# Shaping a nanobody against a CGGC domain protein

The target is a CGGC domain protein from Eubacteriales: MEKEIKKIAILHCKKSGRVCTGAACFRAFYDRKKSFEQYEGQPVELSAYFDCNGCEADKLNDPGFTEKLERMKEEHVDRIHIGKCCLARCEQLNQMKEAMDRVGLSYVEGTH

The starting binder is a nanobody: EVQLVESGGGLVQAGGSLRLSCVASGIIETFENLAWYRQPPGNERDWVATIYLGETDYADSVKGRFTVSRDNAKNTLYLQMNSLEPEDTATYYCWDVDEDIWGQGTLVTVSS

Folding the sequences together gives this model.
Amino acid sequence: MEKEIKKIAILHCKKSGRVCTGAACFRAFYDRKKSFEQYEGQPVELSAYFDCNGCEADKLNDPGFTEKLERMKEEHVDRIHIGKCCLARCEQLNQMKEAMDRVGLSYVEGTH
Amino acid sequence: EVQLVESGGGLVQAGGSLRLSCVASGIIETFENLAWYRQPPGNERDWVATIYLGETDYADSVKGRFTVSRDNAKNTLYLQMNSLEPEDTATYYCWDVDEDIWGQGTLVTVSS
């Protein structure tokens, strides 16, 4: 049995944030579409929408990115949804997943 | 039903060039956020290049050698690959990010 999910967060690409407002991600969450379908009928909190801090640093050696993940762990975020913008254009996707694994955070790919 | 079809793969000597195409078959609602991935023999699928929200991005290993482009009139995504190296040998896949549709792939083999 999968554990009860109470809090989730969305990781998005910093580069996409120049023009993307996150509206499609929030719409998908509220409508329980795509990766959020699993929460249909459940009182799940979307507690954070955060970026990857950009492409300049290795995500396994990015103190700021690690700090974001540690804060979410301390705040009991149960699952991170990795945005499609990250899936589509991030060379460090595997490094970000490994960083989440090291902190002990669950993740799933995709949003809308 | 909409499908993506890649073509243009083949055998090429190191230092050579190939142009890959990805054509959407059928009526597609959007053809705007698009990516190329590749899967080297015996390895995981790796990100190569993307057009996303009107911007292009490239994996470090292909920057300066590969160019992604799109022909709006033909609903066709291109990948121009120059200065090919044996490490570029892989099956190349086209991904429509918004529709979440992958092509079947086209094999590129670069001989030394």

The site centers on target residues Lys84 to Glu91. Binder Tyr37, Trp47 and Thr50 hydrogen-bond to the backbone of target Leu87 and Ala88, while binder Tyr52, Trp95 and Val97 pack around Ala88. The binder's Glu55 and Asp57 meet a basic patch formed by target Lys15, Arg18 and Arg89.

Structures and outcomes alike are computed, not measured in an assay. Numbering runs sequentially along each chain, without an antibody scheme. Each trial changes the binder and is compared with the baseline, the best design so far.

## Trial 1

Tyr52→Ser sharply lowers predicted affinity. This CDR2 ring lies against target Cys85, Ala88 and Arg89, and the variant has no reliable pose. Serine is probably too small to cover that surface.

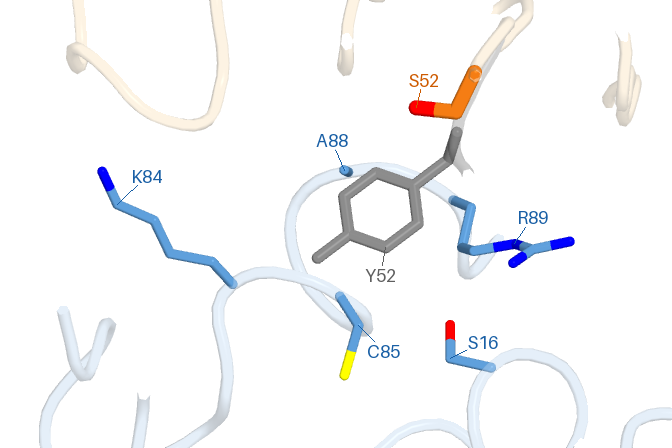
Tyr52→Ser on the baseline pose near target Cys85, Ala88 and Arg89, with the old side chain gray, the new orange and the target blue. These views use one predicted model apiece and draw its polar contacts as dashes; only those that persist from model to model count as bonds in the text.

## Trial 2

The variant with Trp95→Tyr and Asp98→Asn is predicted to bind far worse. In CDR3, Trp95 rests on target Leu87 and Ala88, while Asp98 grazes target Lys84. No dependable pose emerges. The smaller ring, the lost charge or both could be responsible.

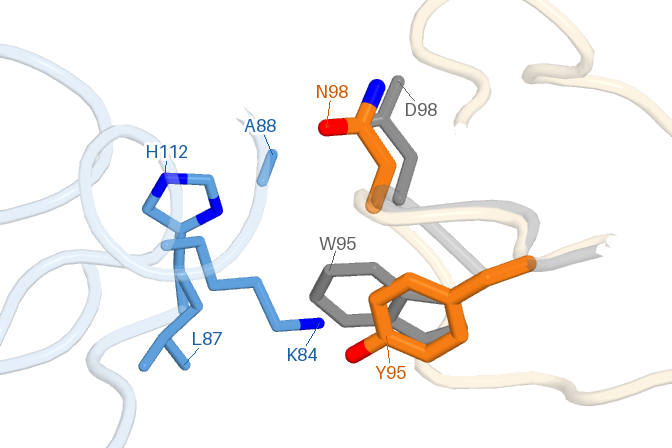
Trp95→Tyr and Asp98→Asn on the baseline pose near target Lys84, Leu87 and Ala88.

## Trial 3

Introducing Asn33→Asp and Thr50→Ser makes a stronger predicted binder. Position 33, in CDR1, has no steady target contact either way. Ser50 keeps the hydrogen bond to target Ala88 but gives up threonine's packing on Ala88 and Arg89, while binder Ala59 settles against target Glu91. These contacts do not clearly explain the gain or assign it to either change. Both enter the baseline.

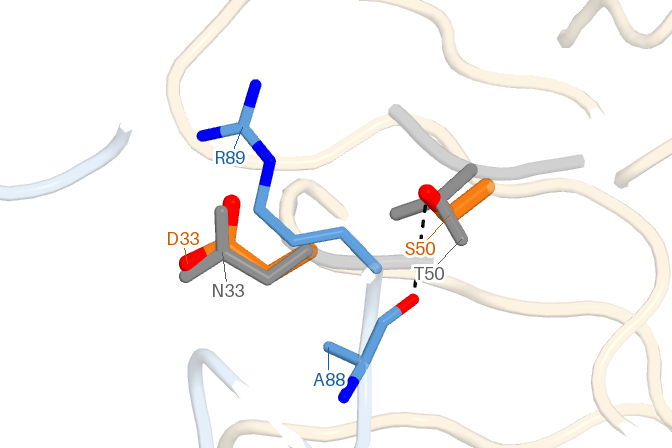
Thr50→Ser and Asn33→Asp, with target Ala88 and Arg89.

## Trial 4

Asp100→Ile lowers predicted affinity. This CDR3 position trades a glancing contact with target Lys84 for one with His112. Binder Asp98 gains a salt bridge to Lys84, but Val97 loses its backbone hydrogen bond there, and Leu53 loses its packing on target Ser16. Isoleucine apparently finds too little packing to compensate.

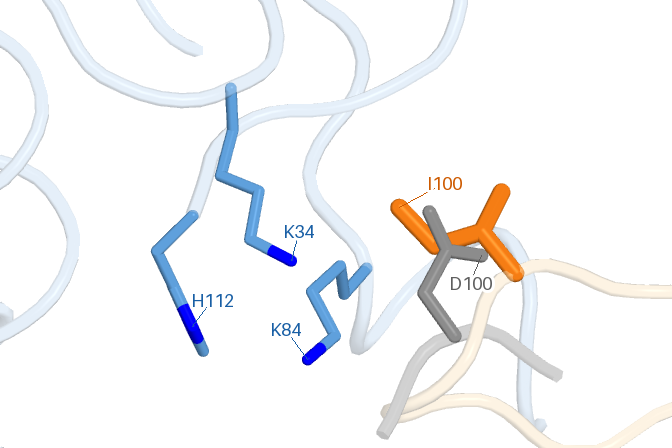
Asp100→Ile, with target Lys34, Lys84 and His112.

## Trial 5

With Ala59→Ser and Trp95→Arg, modelled binding is far worse. The changes replace side chains that pack on target Glu91 and on Leu87 and Ala88, respectively. Without a reliable pose, this trial alone cannot separate their effects.

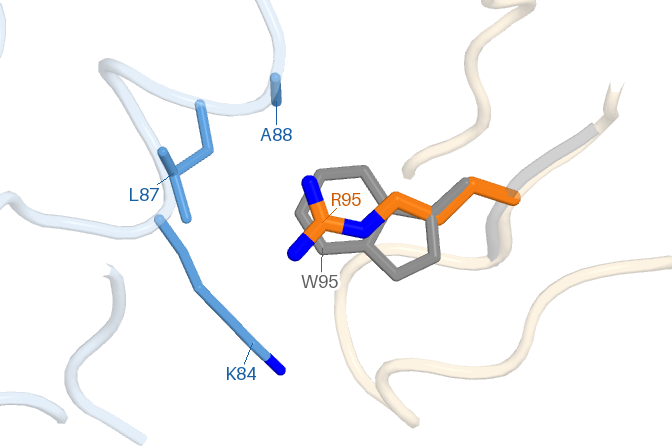
Trp95→Arg on the baseline pose near target Lys84, Leu87 and Ala88.

## Trial 6

Trp95→Arg alone leaves a much weaker predicted binder, again without a settled pose, so it is enough to account for the previous result. In this baseline, a flexible, charged chain seems a poor substitute for the broad ring on target Leu87 and Ala88.

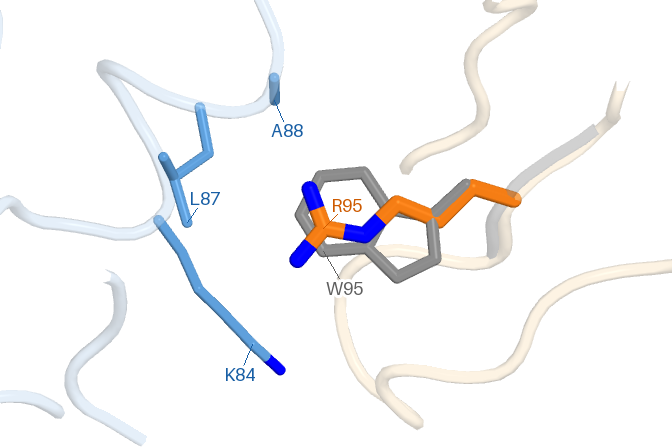
Trp95→Arg alone on the baseline pose beside target Lys84, Leu87 and Ala88.

## Trial 7

Ala59→Ser keeps predicted affinity about level. Alanine packs on target Glu91 and serine only brushes it, suggesting that this CDR2 contact matters little. The baseline keeps alanine.

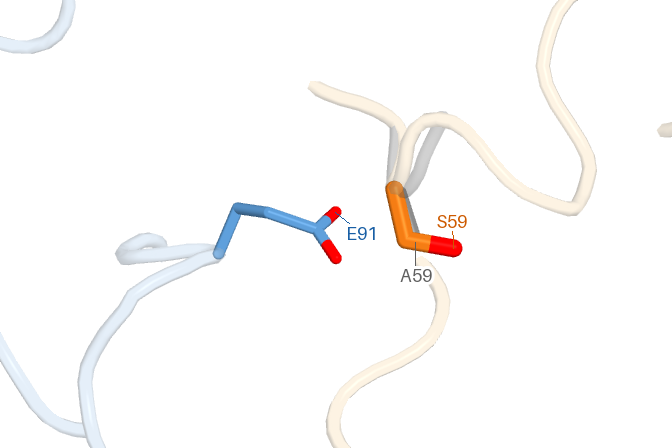
Ala59→Ser beside target Glu91.

## Trial 8

The variant combining Trp95→Arg and Asp100→Ile is predicted to bind better. Arg95 packs on target Leu87 and forms a salt bridge to Glu109, while Ile100 leaves target Lys84 to skim Leu87, Glu109 and Gly110. Elsewhere, binder Asp33 pairs with target Lys84, Tyr37 packs on Leu93, and the Arg45 backbone hydrogen-bonds to Asn94. These gains appear to outweigh the same Leu53 and Val97 losses seen in trial 4.

Each change is unfavorable alone, so the benefit belongs to the pair. Plausibly, removing the acid at 100 lets CDR3 approach Glu109, where arginine supplies the complementary charge. Both changes are carried forward.

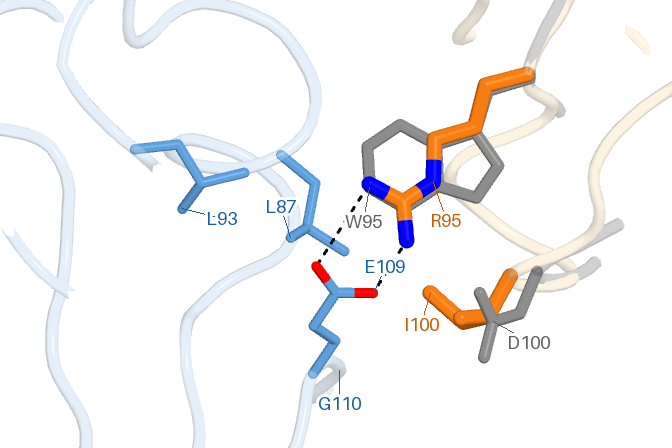
Trp95→Arg and Asp100→Ile, with the old binder laid onto the new pose near target Leu87, Leu93, Glu109 and Gly110.

## Trial 9

Swapping in Asp98→Gly gives a stronger predicted binder. The salt bridge from 98 to target Lys84 gives way to light contacts with Lys34, Lys84 and His112, and binder Ile100 now packs on target Gly110. Glycine may let the loop bend into a closer fit, while binder Asp33 is available to partner Lys84. Gly98 joins the baseline.

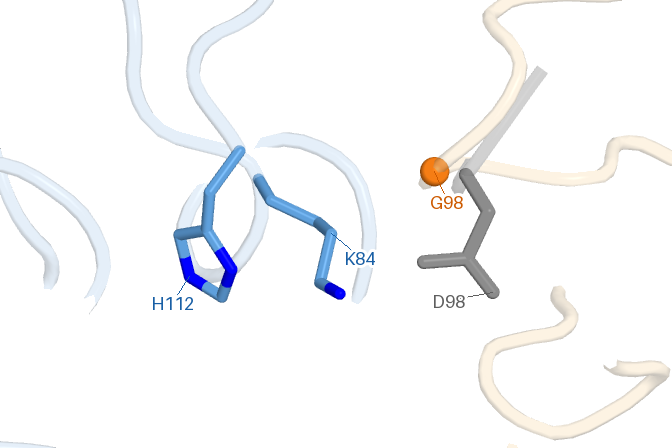
Asp98→Gly near target Lys84 and His112.

## Trial 10

Tyr52→Lys with Val97→Leu greatly lowers predicted affinity. Tyr52 covers target Lys84, Cys85, Ala88 and Arg89, and Val97 fits against Lys84, Leu87 and Ala88. The variant has no trustworthy pose. Lysine may be repelled by its basic neighbors, or leucine may crowd the site; the trial cannot distinguish these.

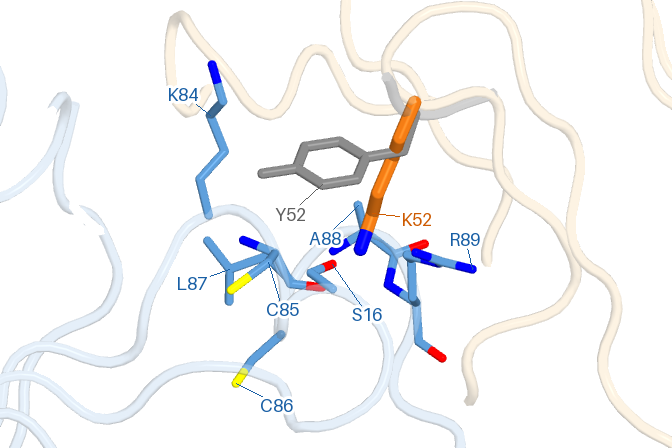
Tyr52→Lys on the baseline pose near target Lys84, Cys85, Ala88 and Arg89.

## Trial 11

The Ile100→Glu variant is expected to bind far worse. A nonpolar side chain that packs on target Gly110 becomes an acid near Glu109, and no reliable pose remains. Charge repulsion would fit both this result and the poor showing of Arg95 alongside Asp100.

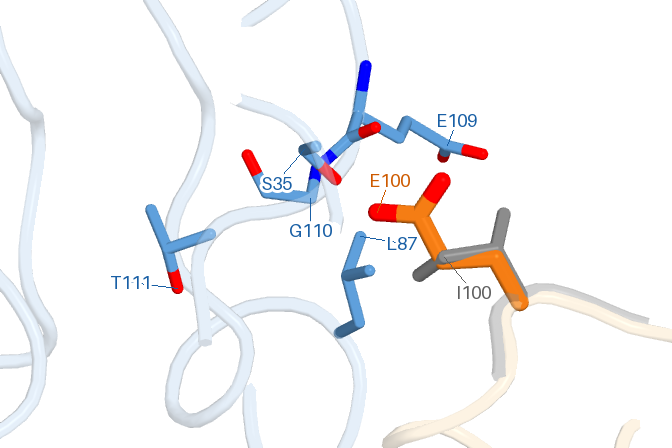
Ile100→Glu on the baseline pose near target Leu87, Glu109 and Gly110.

## Trial 12

Introducing Thr56→Glu strengthens predicted binding. Neither residue at this CDR2 position touches the target steadily, and binder Tyr52 loses its packing on target Arg89, so the contacts do not explain the gain. Longer-range attraction to the basic patch is one possibility. Glu56 is kept.

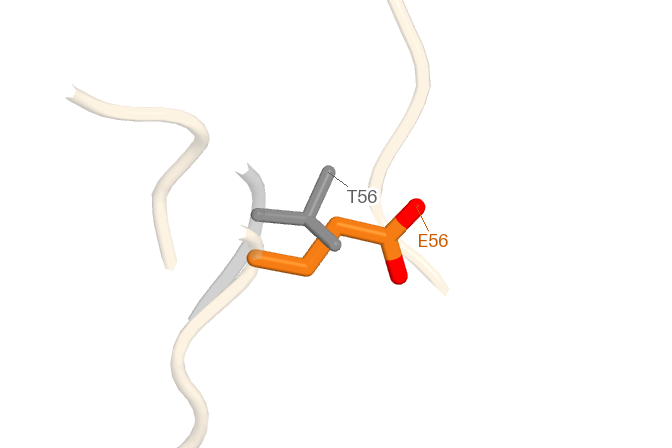
Thr56→Glu, with no target residue close enough to be drawn.

## Trial 13

Arg95→Trp sharply lowers predicted affinity. Tryptophan packs on target Leu87 but cannot form the salt bridge to Glu109. Binder Tyr37 also loses its packing on target Leu93, and Ile100 on Gly110. The charge pair seems to hold these neighboring contacts in place.

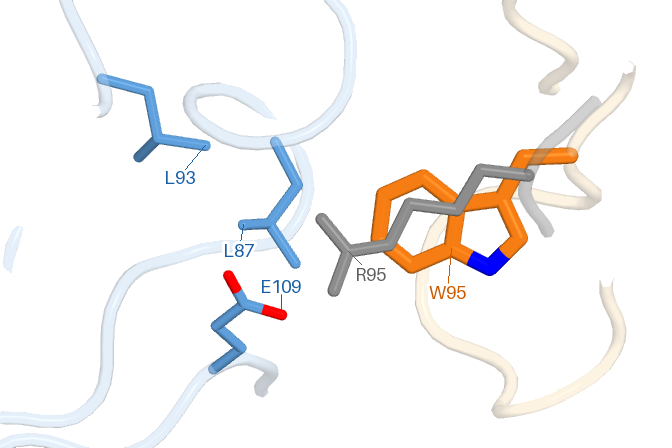
Arg95→Trp beside target Leu87, Leu93 and Glu109.

## Trial 14

The Asp33→Glu variant is predicted to bind about as well as the baseline. Both acids pack on target Lys84 and form a salt bridge with it, so the extra length appears tolerable. Asp33 stays.

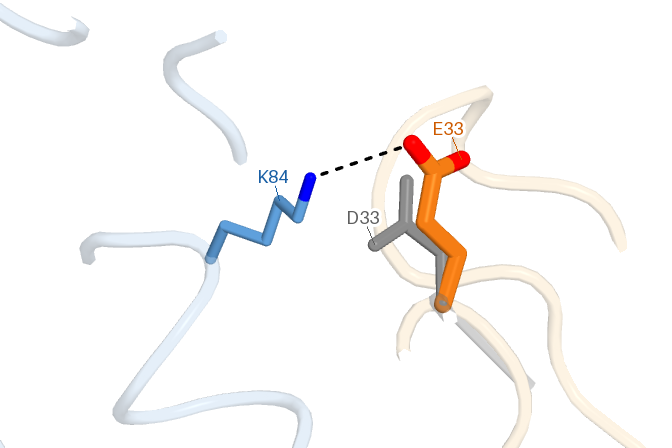
Asp33→Glu beside target Lys84.

## Trial 15

Swapping in Arg95→Gly leaves a much weaker predicted binder, with no dependable pose. Glycine has no side chain to reach target Glu109. Since tryptophan and glycine both fare badly in this baseline, arginine's charge and reach probably matter more than bulk.

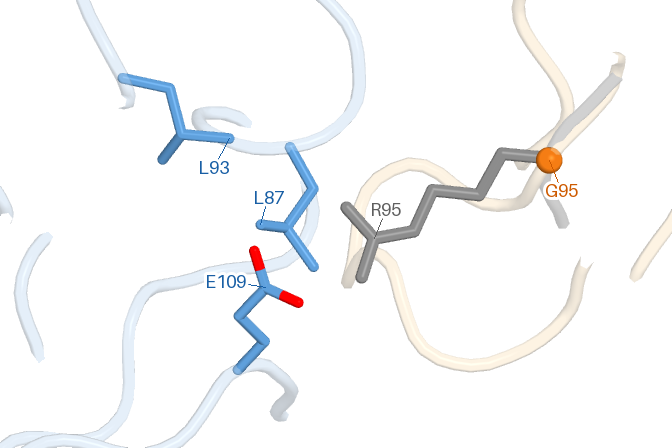
Arg95→Gly on the baseline pose near target Leu87, Leu93 and Glu109.

## Trial 16

Ser50→Met with Leu53→Gly greatly lowers predicted affinity. Ser50 hydrogen-bonds to the backbone of target Ala88, whereas Leu53 only grazes Ser16, Val19 and Arg89. No reliable pose emerges. Methionine is bulkier and lacks a hydroxyl, making it a likely cause, but glycine could also loosen CDR2.

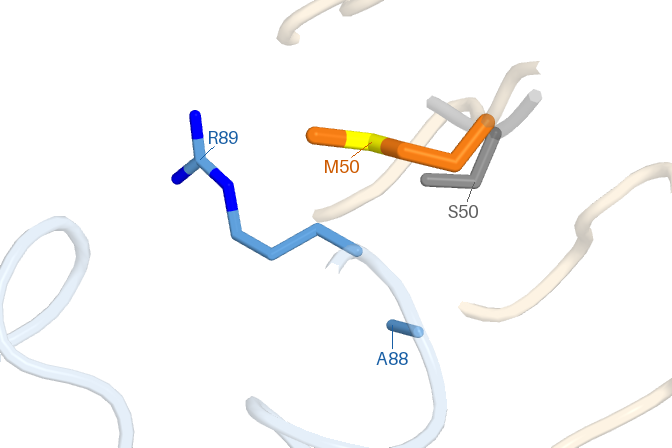
Ser50→Met near target Ala88 and Arg89.

## Trial 17

With Arg95→Trp and Ile100→Asp, modelled binding is far worse. Several early contacts return: Trp95 packs on target Leu87 and Ala88, Tyr52 on Arg89 and Leu53 on Val19, and the Val97 backbone hydrogen-bonds to Lys84. Asp100 packs on Lys84 instead of Gly110. However, the salt bridges to target Glu109 and from binder Asp33 to Lys84 disappear, along with Tyr37's packing on Leu93. The recovered contacts seem worth less than those lost.

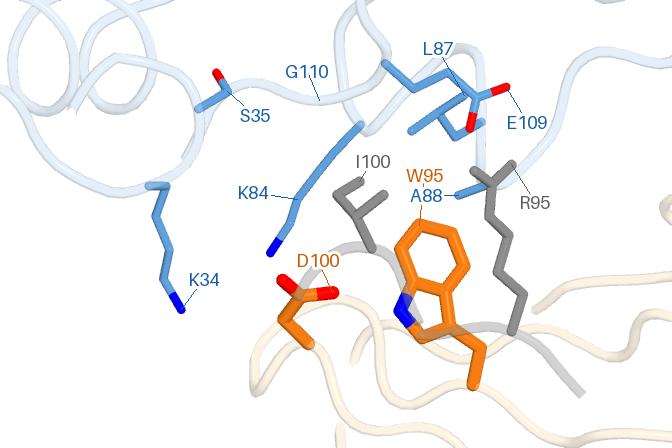
Arg95→Trp and Ile100→Asp near target Lys84, Leu87, Ala88, Glu109 and Gly110.

## Trial 18

Introducing Glu99→Phe makes a much weaker predicted binder, without a settled pose. This CDR3 glutamate forms a salt bridge to target Lys34. An uncharged ring cannot reproduce that pairing, which probably helps secure the loop.

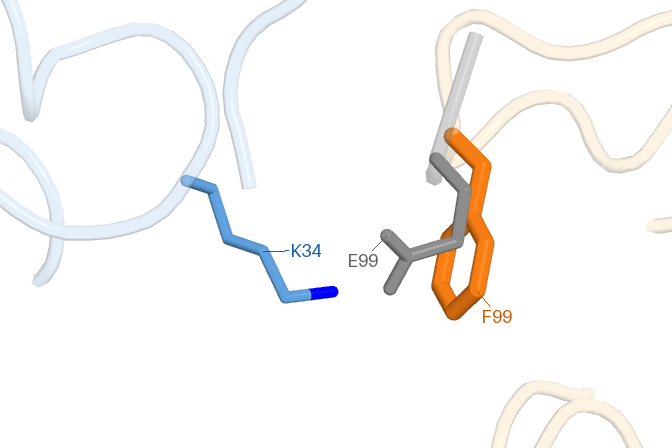
Glu99→Phe on the baseline pose beside target Lys34.

## What the target wants

The best design comes from trial 12 and carries Asn33→Asp, Thr50→Ser, Thr56→Glu, Trp95→Arg, Asp98→Gly and Asp100→Ile. It is predicted to bind far better than the start, with a confidently modelled interface.

Its sequence is: EVQLVESGGGLVQAGGSLRLSCVASGIIETFEDLAWYRQPPGNERDWVASIYLGEEDYADSVKGRFTVSRDNAKNTLYLQMNSLEPEDTATYYCRDVGEIIWGQGTLVTVSS

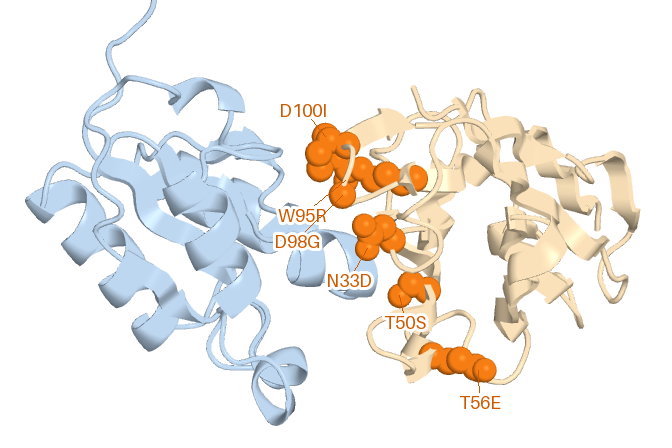
The final complex, with the target pale blue, the binder pale orange and side chains that differ from the start as orange spheres.

The predictions favor close packing around target Leu87 and Ala88. Binder Tyr52 supplies a broad ring, Val97 a compact nonpolar group, and Ser50 a small hydroxyl for the target backbone. Framework Tyr37 and Trp47 add packing and hydrogen bonds, though no trial varies them.

Around this core, the predictions favor complementary charges: Asp or Glu at binder 33 for target Lys84, Glu99 for Lys34, and the unvaried Glu55 and Asp57 for the Lys15 and Arg89 patch. Glu56 helps without steady contact. In CDR3, they favor Arg95 for target Glu109 together with nonpolar Ile100 against Gly110, aided by Gly98.

They argue against shrinking Tyr52 to serine, replacing Glu99 with phenylalanine, or placing an acid at 100 alongside Arg95. Above all, positions 95 and 100 are best chosen together, because the favored residue at each depends on the other.